# Nanobody replacements against ribonuclease P protein

The target is the ribonuclease P protein component from Actinomycetota: MLARAHRMRDGDAFRHTMRRGTKGVAPTLVVHAVTAPEPADSSVGFVVSKAVGSAVDRNRVKRRLRHLMRDRIDDLQDPTWVVVRALPPAAQAPSSSLSRDLDRAMTRALNGRRR

The starting nanobody, numbered sequentially along its chain: EVQLQASGGGFVQPGGSLRLSCAASGATFRLNMMGWFRQAPGKEREFVSAITSEIPDLHYYADSVKGRFTISRDNSKNTVYLQMNSLRAEDTATYYCAWLDLSSPFPDEDYWGQGTQVTVSS

Structure prediction before any mutation:
Amino acid sequence: MLARAHRMRDGDAFRHTMRRGTKGVAPTLVVHAVTAPEPADSSVGFVVSKAVGSAVDRNRVKRRLRHLMRDRIDDLQDPTWVVVRALPPAAQAPSSSLSRDLDRAMTRALNGRRR
Amino acid sequence: EVQLQASGGGFVQPGGSLRLSCAASGATFRLNMMGWFRQAPGKEREFVSAITSEIPDLHYYADSVKGRFTISRDNSKNTVYLQMNSLRAEDTATYYCAWLDLSSPFPDEDYWGQGTQVTVSS
């Protein structure tokens, strides 16, 4: 379970991360990442639009992505704001595909930051 | 603003083929995903296939259409195509093209075409 302290709840943080962050794209999701401004800790937000499916589908996708991010957010070396946007294929994707896509997208987004 | 023009629907017998196309115009150069969704009467809209604007193409298919449908994209024309082979009665639906802005912090601004009818019947 993703700790409450790491859950992004501030709309300005979402907007900043999505506008100023670097992106990593995968078939089921997009990751946006930006270095968190001091003194903020790492946090992760999730965006699941109506294009993904019904409210039940969207909630299930969000829950699955929160689970997958639990261990990943704690492994970041620097404080990072992360937004994970689910794409429509995520609703039907098996957990192994979501996990693989998340790793790929995270790596791409985090590596873009170092430039 | 993005505007979508979908075409290529029609009436076909089981086992037949159709090719759908969707041309996008307007501010279309941003990072995006274009795709096809379908809705049969009395059912919820379901995902069919999508392709991103990146090269090489990242693309995905719903399990129900894998091996039968092929999505492709011509970025010079801002157009996506869905080649639908081995059509079945359960493929009957209105097919909608969508353009999803992957660069926007506000995903509520997805763009949708008017739909094109595909009917598979003997």

All structures and outcomes here come from computed predictions, not from measurements.

## CDR3 and the neighbouring loops

Does Leu100Asp with Pro105Phe do anything to binding at all? Yes, it is predicted to weaken it greatly relative to the parent, the best design so far. In the parent, CDR3 Leu100 rests on the target's Ala51 and Pro88, and Pro105 on its Met18. The mutant cannot be placed reliably. A charge at a nonpolar contact and the loss of proline's stiffness are both plausible causes.

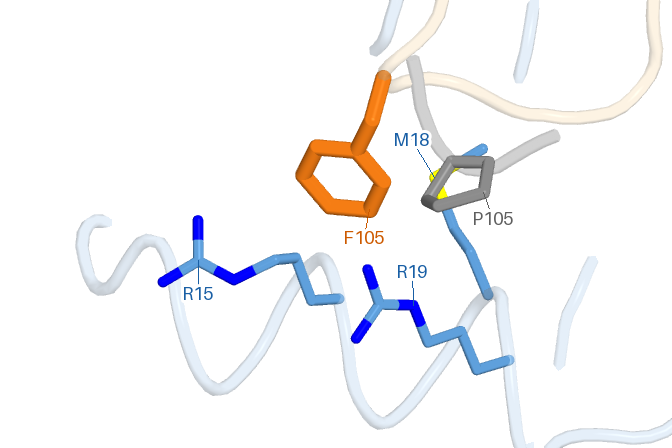
Pro105Phe, overlaid on the parent's pose near Arg15, Met18 and Arg19, with the old side chain gray, the new one orange and target residues blue. Dashes in these pictures mark polar contacts in a single prediction; the text counts only contacts that most of the models share.

How does binding shift, if at all, with Leu58Phe and Leu102Phe? The prediction shifts downward. The parent's CDR2 Leu58 lies against target Val25, while Leu102 nestles among the target's Val30, Arg85 and Leu87. Phenylalanine is also hydrophobic, but its rigid ring may fit one of these sites poorly. The mutant's position is too uncertain to show which.

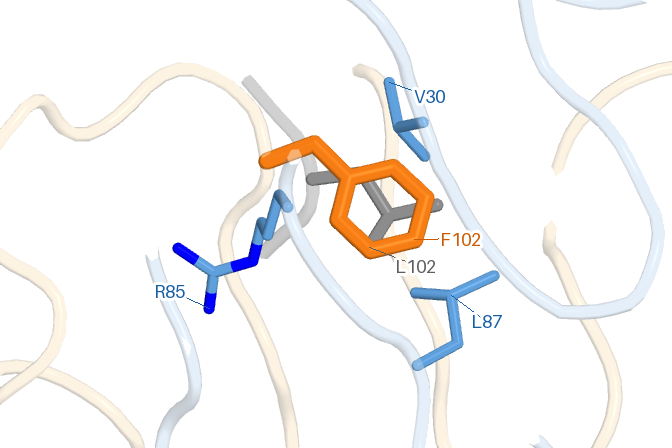
Leu102Phe beside target Val30, Arg85 and Leu87.

Good or bad for binding: Asp101Asn with Ser104Leu? Bad, as modelled. In the parent's CDR3, Asp101 makes a backbone hydrogen bond to target Arg85, and Ser104 only grazes target Met18 and Arg85. The mutant has no dependable placement, so the lost charge and the added bulk cannot be told apart.

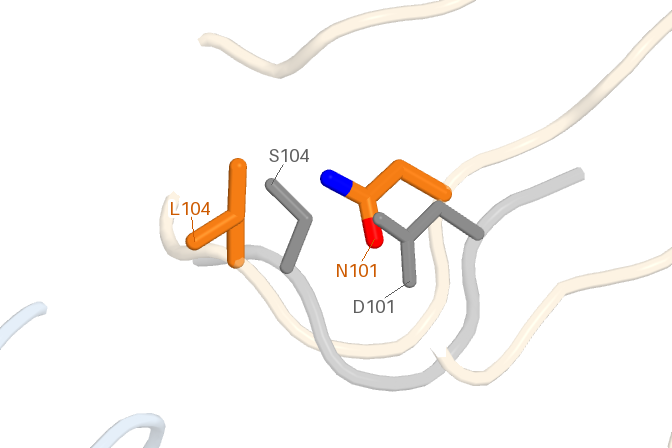
Ser104Leu and Asp101Asn, with no target residue close enough to draw.

Do Glu54Leu and Leu100Met affect binding? Yes, they are expected to weaken it. CDR2 position 54, previously without a steady partner, now reaches target Val25. Met100 keeps target Pro88 but loses Ala51, and target Arg85 loses both its hydrogen bond with binder Asp101 and its salt bridge with Asp110. These losses seem to outweigh the new nonpolar contact.

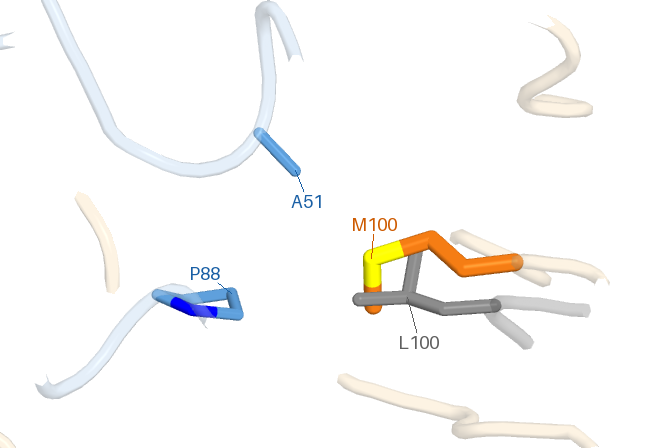
Leu100Met beside target Ala51 and Pro88.

Which way does binding move with Leu100Phe and Leu102Tyr? It moves down in the prediction. Aromatic rings replace the CDR3 leucines that cover the target's Ala51 and Pro88 and its Val30, Arg85 and Leu87. No clear binding arrangement emerges, perhaps because these surfaces suit a smaller, branched side chain.

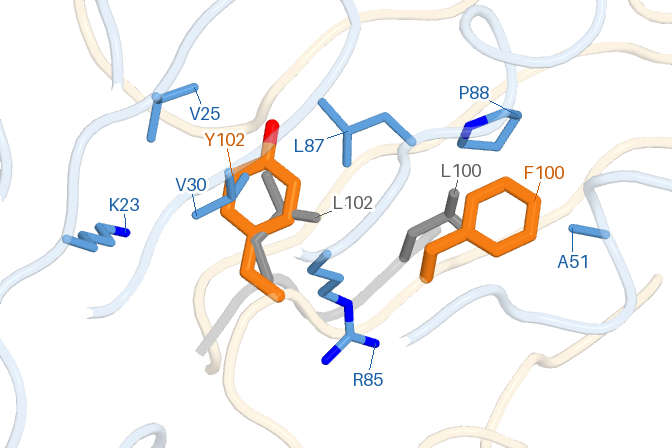
Leu102Tyr and Leu100Phe among target residues including Val30, Ala51, Arg85, Leu87 and Pro88.

Are Leu102Pro and Ser103Met good or bad for binding? Very bad, by the prediction, which leaves the mutant's position unresolved. Proline shortens the side chain that meets target Val30, Arg85 and Leu87, and it constrains the backbone. Methionine adds bulk where the binder's Ser103 only brushes target Met18 and Lys23. Either could disturb CDR3.

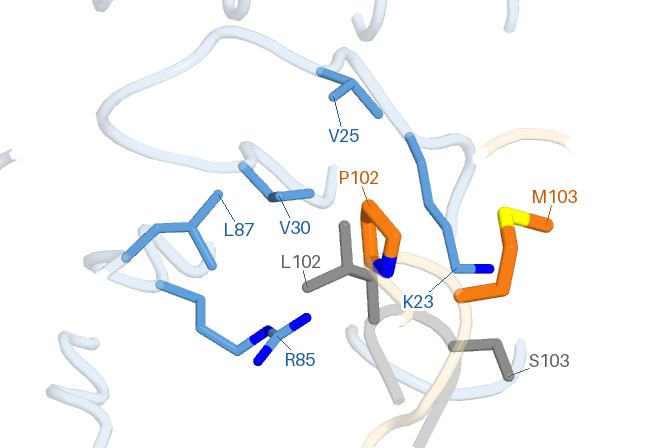
Leu102Pro and Ser103Met near target Lys23, Val25, Val30, Arg85 and Leu87.

## CDR1 alongside CDR3

Does Leu31Phe with Asp101Asn change binding at all? Yes, it is predicted to strengthen it, and this mutant becomes the parent. CDR1 Phe31 keeps leucine's contacts with target Lys23 and Val25 and extends to Val30 and His32. Asn101 retains the backbone hydrogen bond to target Arg85. Elsewhere, binder Glu54 gains packing and a salt bridge with target Lys23, while Leu100 loses target Pro88. The ring's wider coverage of the target's strands is a likely benefit, though neither replacement is tested alone.

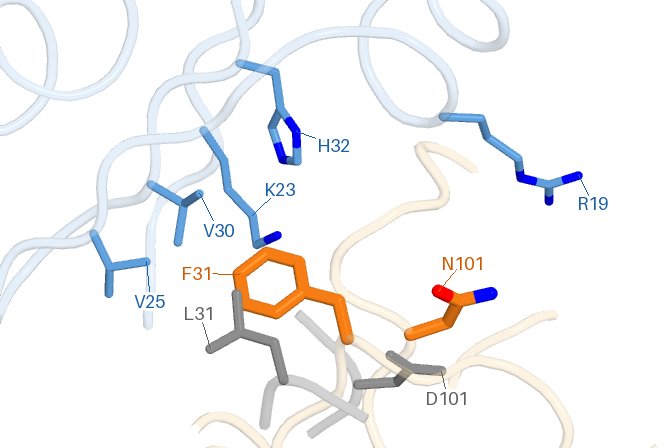
Leu31Phe and Asp101Asn, with target Arg19, Lys23, Val25, Val30 and His32.

How does binding shift with Phe29Ser and Ser103Gly? It hardly shifts in the model, so the parent stays. CDR1 position 29 has no lasting target contact with either side chain. The binder's Ser103 skims target Met18, Arg19 and His32, and glycine skims only Met18. Binder Leu100 regains target Pro88, but little else appears to be at stake.

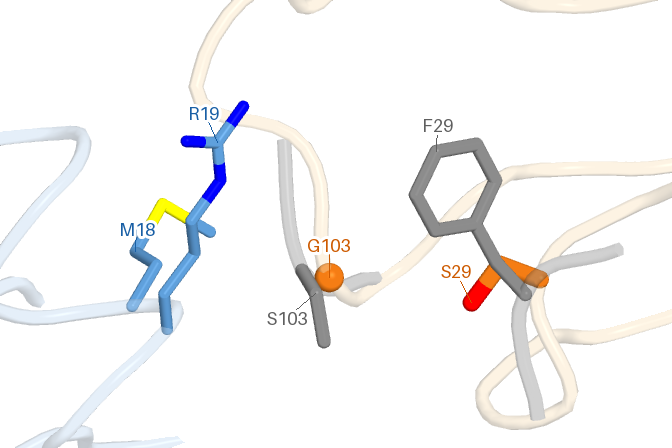
Ser103Gly and Phe29Ser, with target Met18 and Arg19.

Good or bad for binding: Arg30Ser with Ser103Gly? Neither, as computed, and the pair is not kept. CDR1 position 30 has no steady partner before or after, and Gly103 again just grazes target Met18. The binder's Tyr60 and Leu100 pick up target Leu87 and Pro88 respectively, without evident benefit.

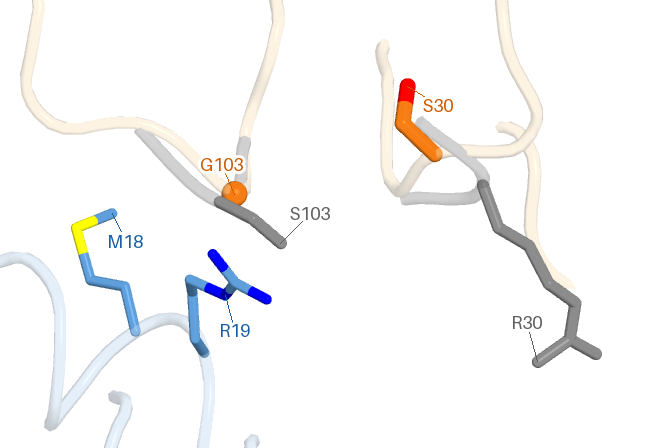
Ser103Gly and Arg30Ser, with target Met18 and Arg19.

## CDR2 and the target's strands

Do Glu54Asp and Leu100Glu do anything to binding? Yes, they are predicted to weaken it sharply. The shorter Asp54 loses the salt bridge and packing with target Lys23. Glu100 leaves target Ala51, hydrogen-bonds to Ser49 and forms a salt bridge with Arg85, while the binder's Asp110 loses its own bridge to that arginine. The new charge apparently just displaces an existing partner, at the cost of a nonpolar contact.

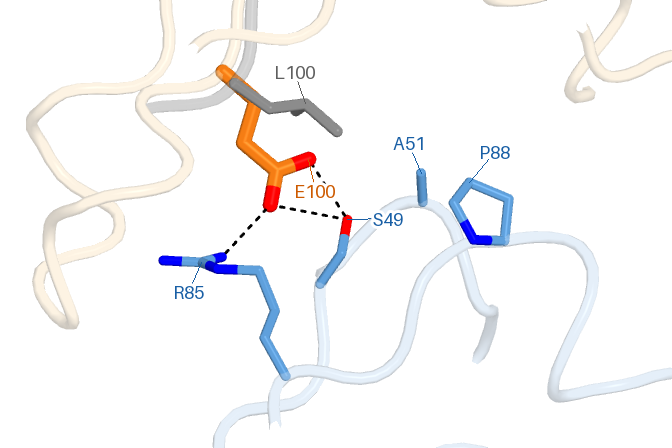
Leu100Glu among target Ser49, Ala51, Arg85 and Pro88.

Where does binding go with Phe29Trp and Glu54Tyr? It is modelled to go down. Tyr54 gives up the salt bridge to target Lys23 and settles against Val25, while Trp29, like the phenylalanine before it, makes no steady target contact. The trade at 54 may be unfavorable, or the larger ring may unsettle CDR1.

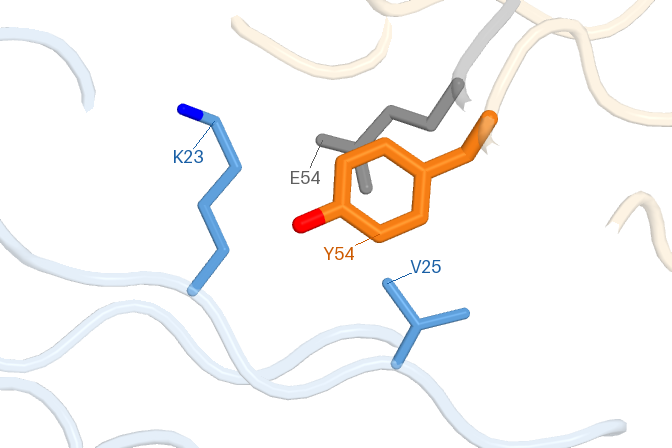
Glu54Tyr beside target Lys23 and Val25.

Is Leu58Ile with Ser104Asn good or bad for binding? Bad, in the prediction. Ile58 still meets target Val25, and Asn104 keeps the backbone hydrogen bond that serine makes to target Arg85 in this parent. Binder Glu54 no longer lies against target Lys23, but Tyr60 and Pro107 gain target Leu87 and Ser49 respectively. These contacts do not readily explain the decline.

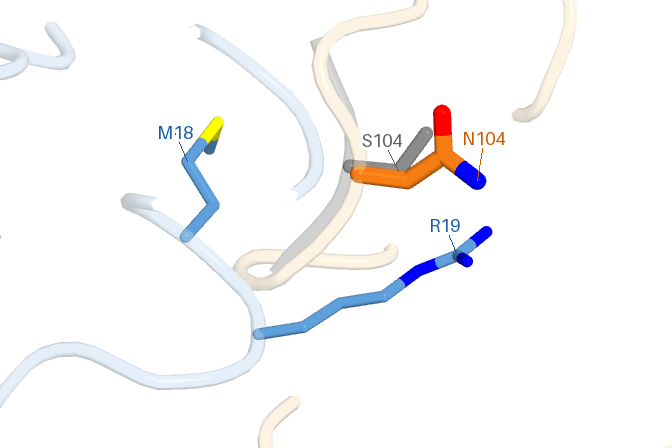
Ser104Asn near target Met18 and Arg19.

Does Glu54Trp with Phe106Tyr make any difference to binding? Not really: it is predicted to be neutral, and the parent stays. Trp54 exchanges target Lys23 for Val25, and CDR3 Tyr106 leans on target Arg15 as phenylalanine does. In the framework, Tyr60 gains a hydrogen bond to the backbone of target Pro27, and Phe37 loses target Pro88. The salt bridge to Lys23 therefore looks dispensable, at least in this combination.

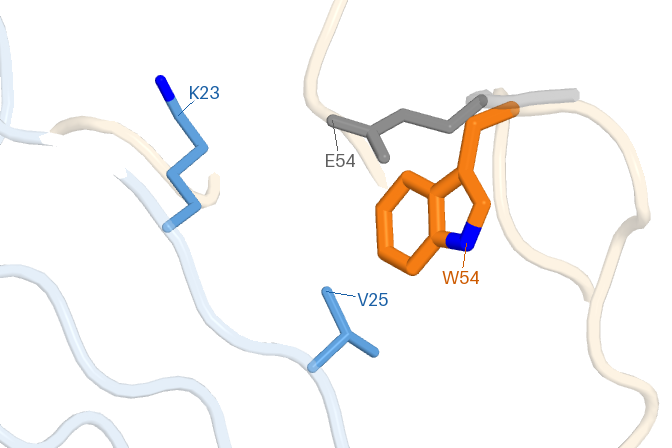
Glu54Trp beside target Lys23 and Val25.

## The loops around target Val25, Leu87 and Pro88

How does binding shift with Met33Ser and Ser103Leu? It shifts far downward in the model, with no trustworthy placement. CDR1 Met33 covers target Leu87 and Pro88 in the parent, a job for which serine is probably too short and polar. Leucine also enlarges binder position 103, which has only glancing contact with target Met18, Arg19 and His32.

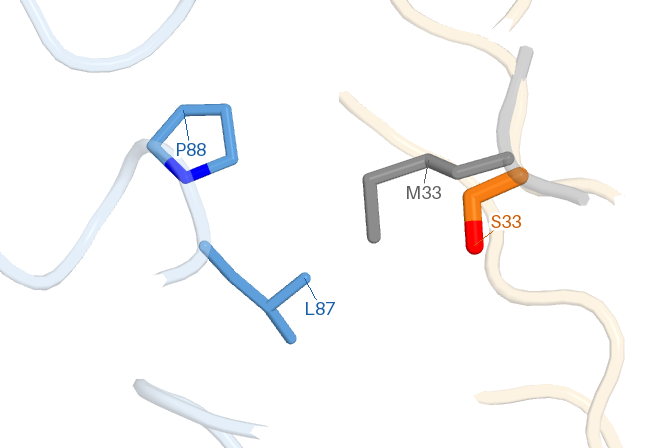
Met33Ser, overlaid on the parent's pose beside target Leu87 and Pro88.

Good or bad for binding: Phe31Met with Pro105Phe? Very bad, as predicted. Flexible methionine replaces the ring spanning target Lys23, Val25, Val30 and His32, and phenylalanine replaces the proline against target Phe14 and Met18. The mutant's position is uncertain. Both mutants carrying Pro105Phe fare very poorly, which casts suspicion on it without isolating it.

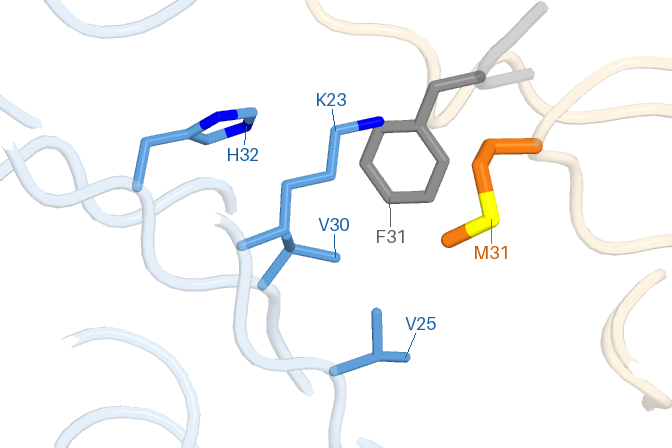
Phe31Met among target Lys23, Val25, Val30 and His32.

Do Met33Ser and Ser103Gly alter binding at all? Yes, they are expected to weaken it severely, and the mutant again finds no reliable position. Ser103Gly removes only light contacts around target Met18, Arg19 and His32, and it appears in two neutral mutants. That points to the loss of methionine against target Leu87 and Pro88 as the likely cause.

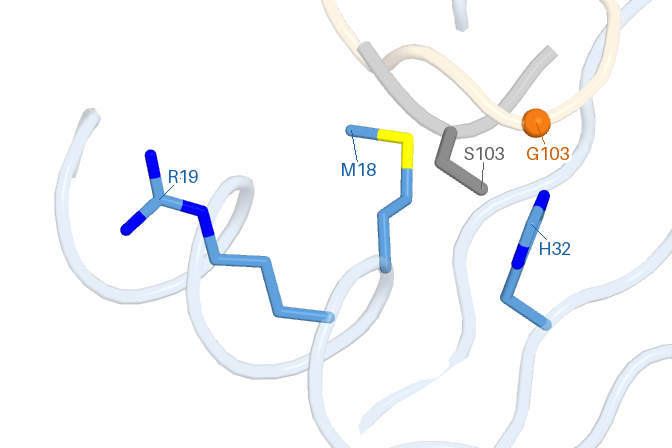
Ser103Gly near target Met18, Arg19 and His32.

Which way does binding shift with Thr52Ile and Ser103Gly? The prediction shifts upward, making this mutant the parent. CDR2 Thr52 has no steady partner, whereas isoleucine lightly touches target Val25 and Leu87. Gly103 just brushes target Met18. Binder Ile55 now rests on target Val25, while Glu54 loses its packing against target Lys23 but keeps the salt bridge. Given the earlier neutral mutants with glycine, a more hydrophobic CDR2 is the likelier explanation, though Thr52Ile is not tested alone.

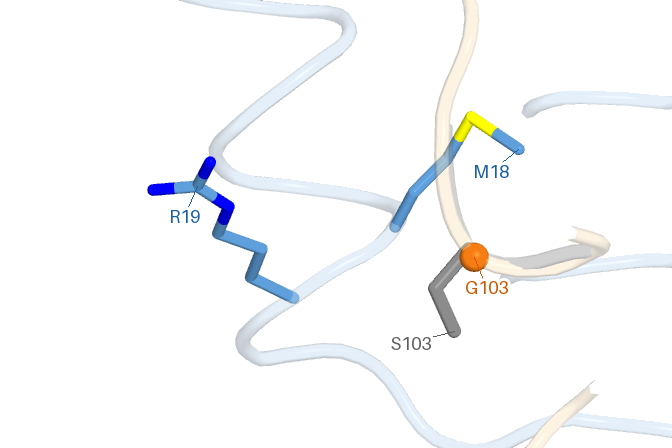
Ser103Gly near target Met18 and Arg19.

Are Phe31Leu and Met33Ser good or bad for binding? Very bad, as computed, with no convincing placement. Leucine restores the starting residue, which reaches target Lys23 and Val25 but not Val30 or His32 in the starting design. Serine removes the methionine that meets target Pro88. Shrinking both probably strips CDR1 of much of its nonpolar contact.

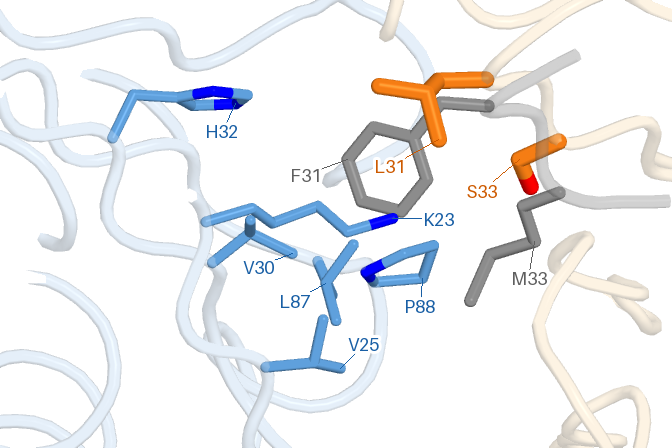
Phe31Leu and Met33Ser, with target Lys23, Val25, Val30, His32, Leu87 and Pro88.

Does Phe31His with Ser104Tyr do anything to binding? Yes, it is predicted to weaken it greatly. His31 hydrogen-bonds to target Lys23 but loses phenylalanine's broad packing. Tyr104 trades the backbone hydrogen bond to target Arg85 for contact with Met18 and Arg19. The binder shifts, with Ile55 leaving target Val25 and Leu102 losing both target Arg85 and a backbone hydrogen bond to His32. Either the polar ring or the bulky tyrosine could drive that movement.

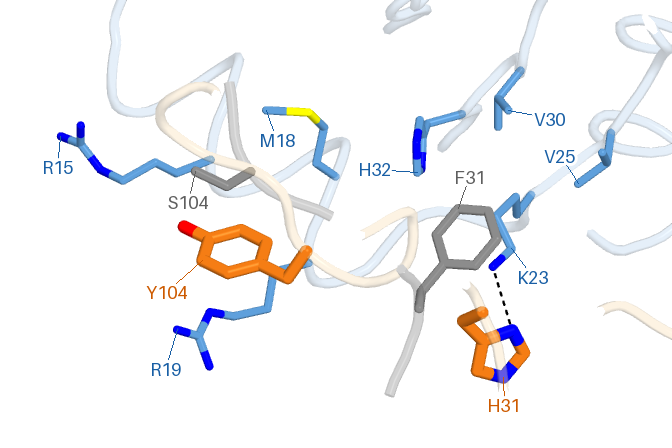
Phe31His and Ser104Tyr among target residues including Met18, Arg19, Lys23, Val25 and His32.

## What the target wants from a binder

The best design carries Leu31Phe, Thr52Ile, Asp101Asn and Ser103Gly. It is predicted to bind far better than the starting nanobody, with moderate confidence in the modelled interface.

Its sequence is: EVQLQASGGGFVQPGGSLRLSCAASGATFRFNMMGWFRQAPGKEREFVSAIISEIPDLHYYADSVKGRFTISRDNSKNTVYLQMNSLRAEDTATYYCAWLNLGSPFPDEDYWGQGTQVTVSS

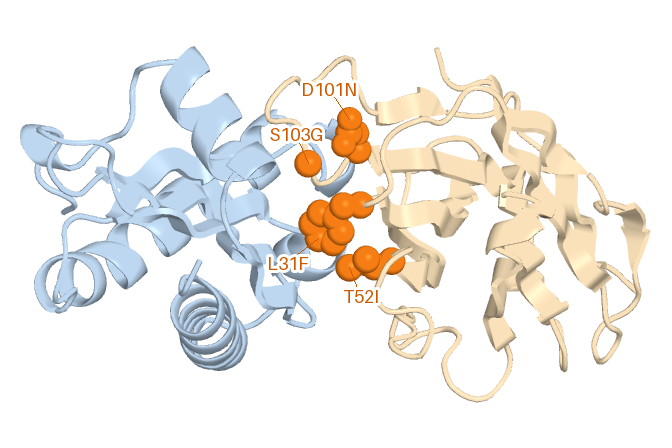
The final complex, with the target pale blue, the binder pale orange and side chains that differ from the start as orange spheres.

The predictions favor nonpolar cover for the target's strands: phenylalanine at binder position 31 across Lys23, Val25, Val30 and His32, with isoleucines at 52 and 55 near Val25. Around target Ala51 and Leu87 to Pro89, they favor keeping the binder's Met33, Leu100 and Leu102, supported by framework Phe37, Phe47, Tyr60 and Trp112.

Target Arg85 is the polar centre, making backbone hydrogen bonds with binder Asn101 and Ser104 and a salt bridge with Asp110. Small residues seem to suit binder positions 103 and 104, while Pro105 and Phe106 cover the target helix at Phe14, Arg15 and Met18.

The predictions argue most clearly against serine at binder position 33. They also disfavor acids at 100, aromatic rings or proline at 102, and phenylalanine at 105, although each is seen only alongside another replacement.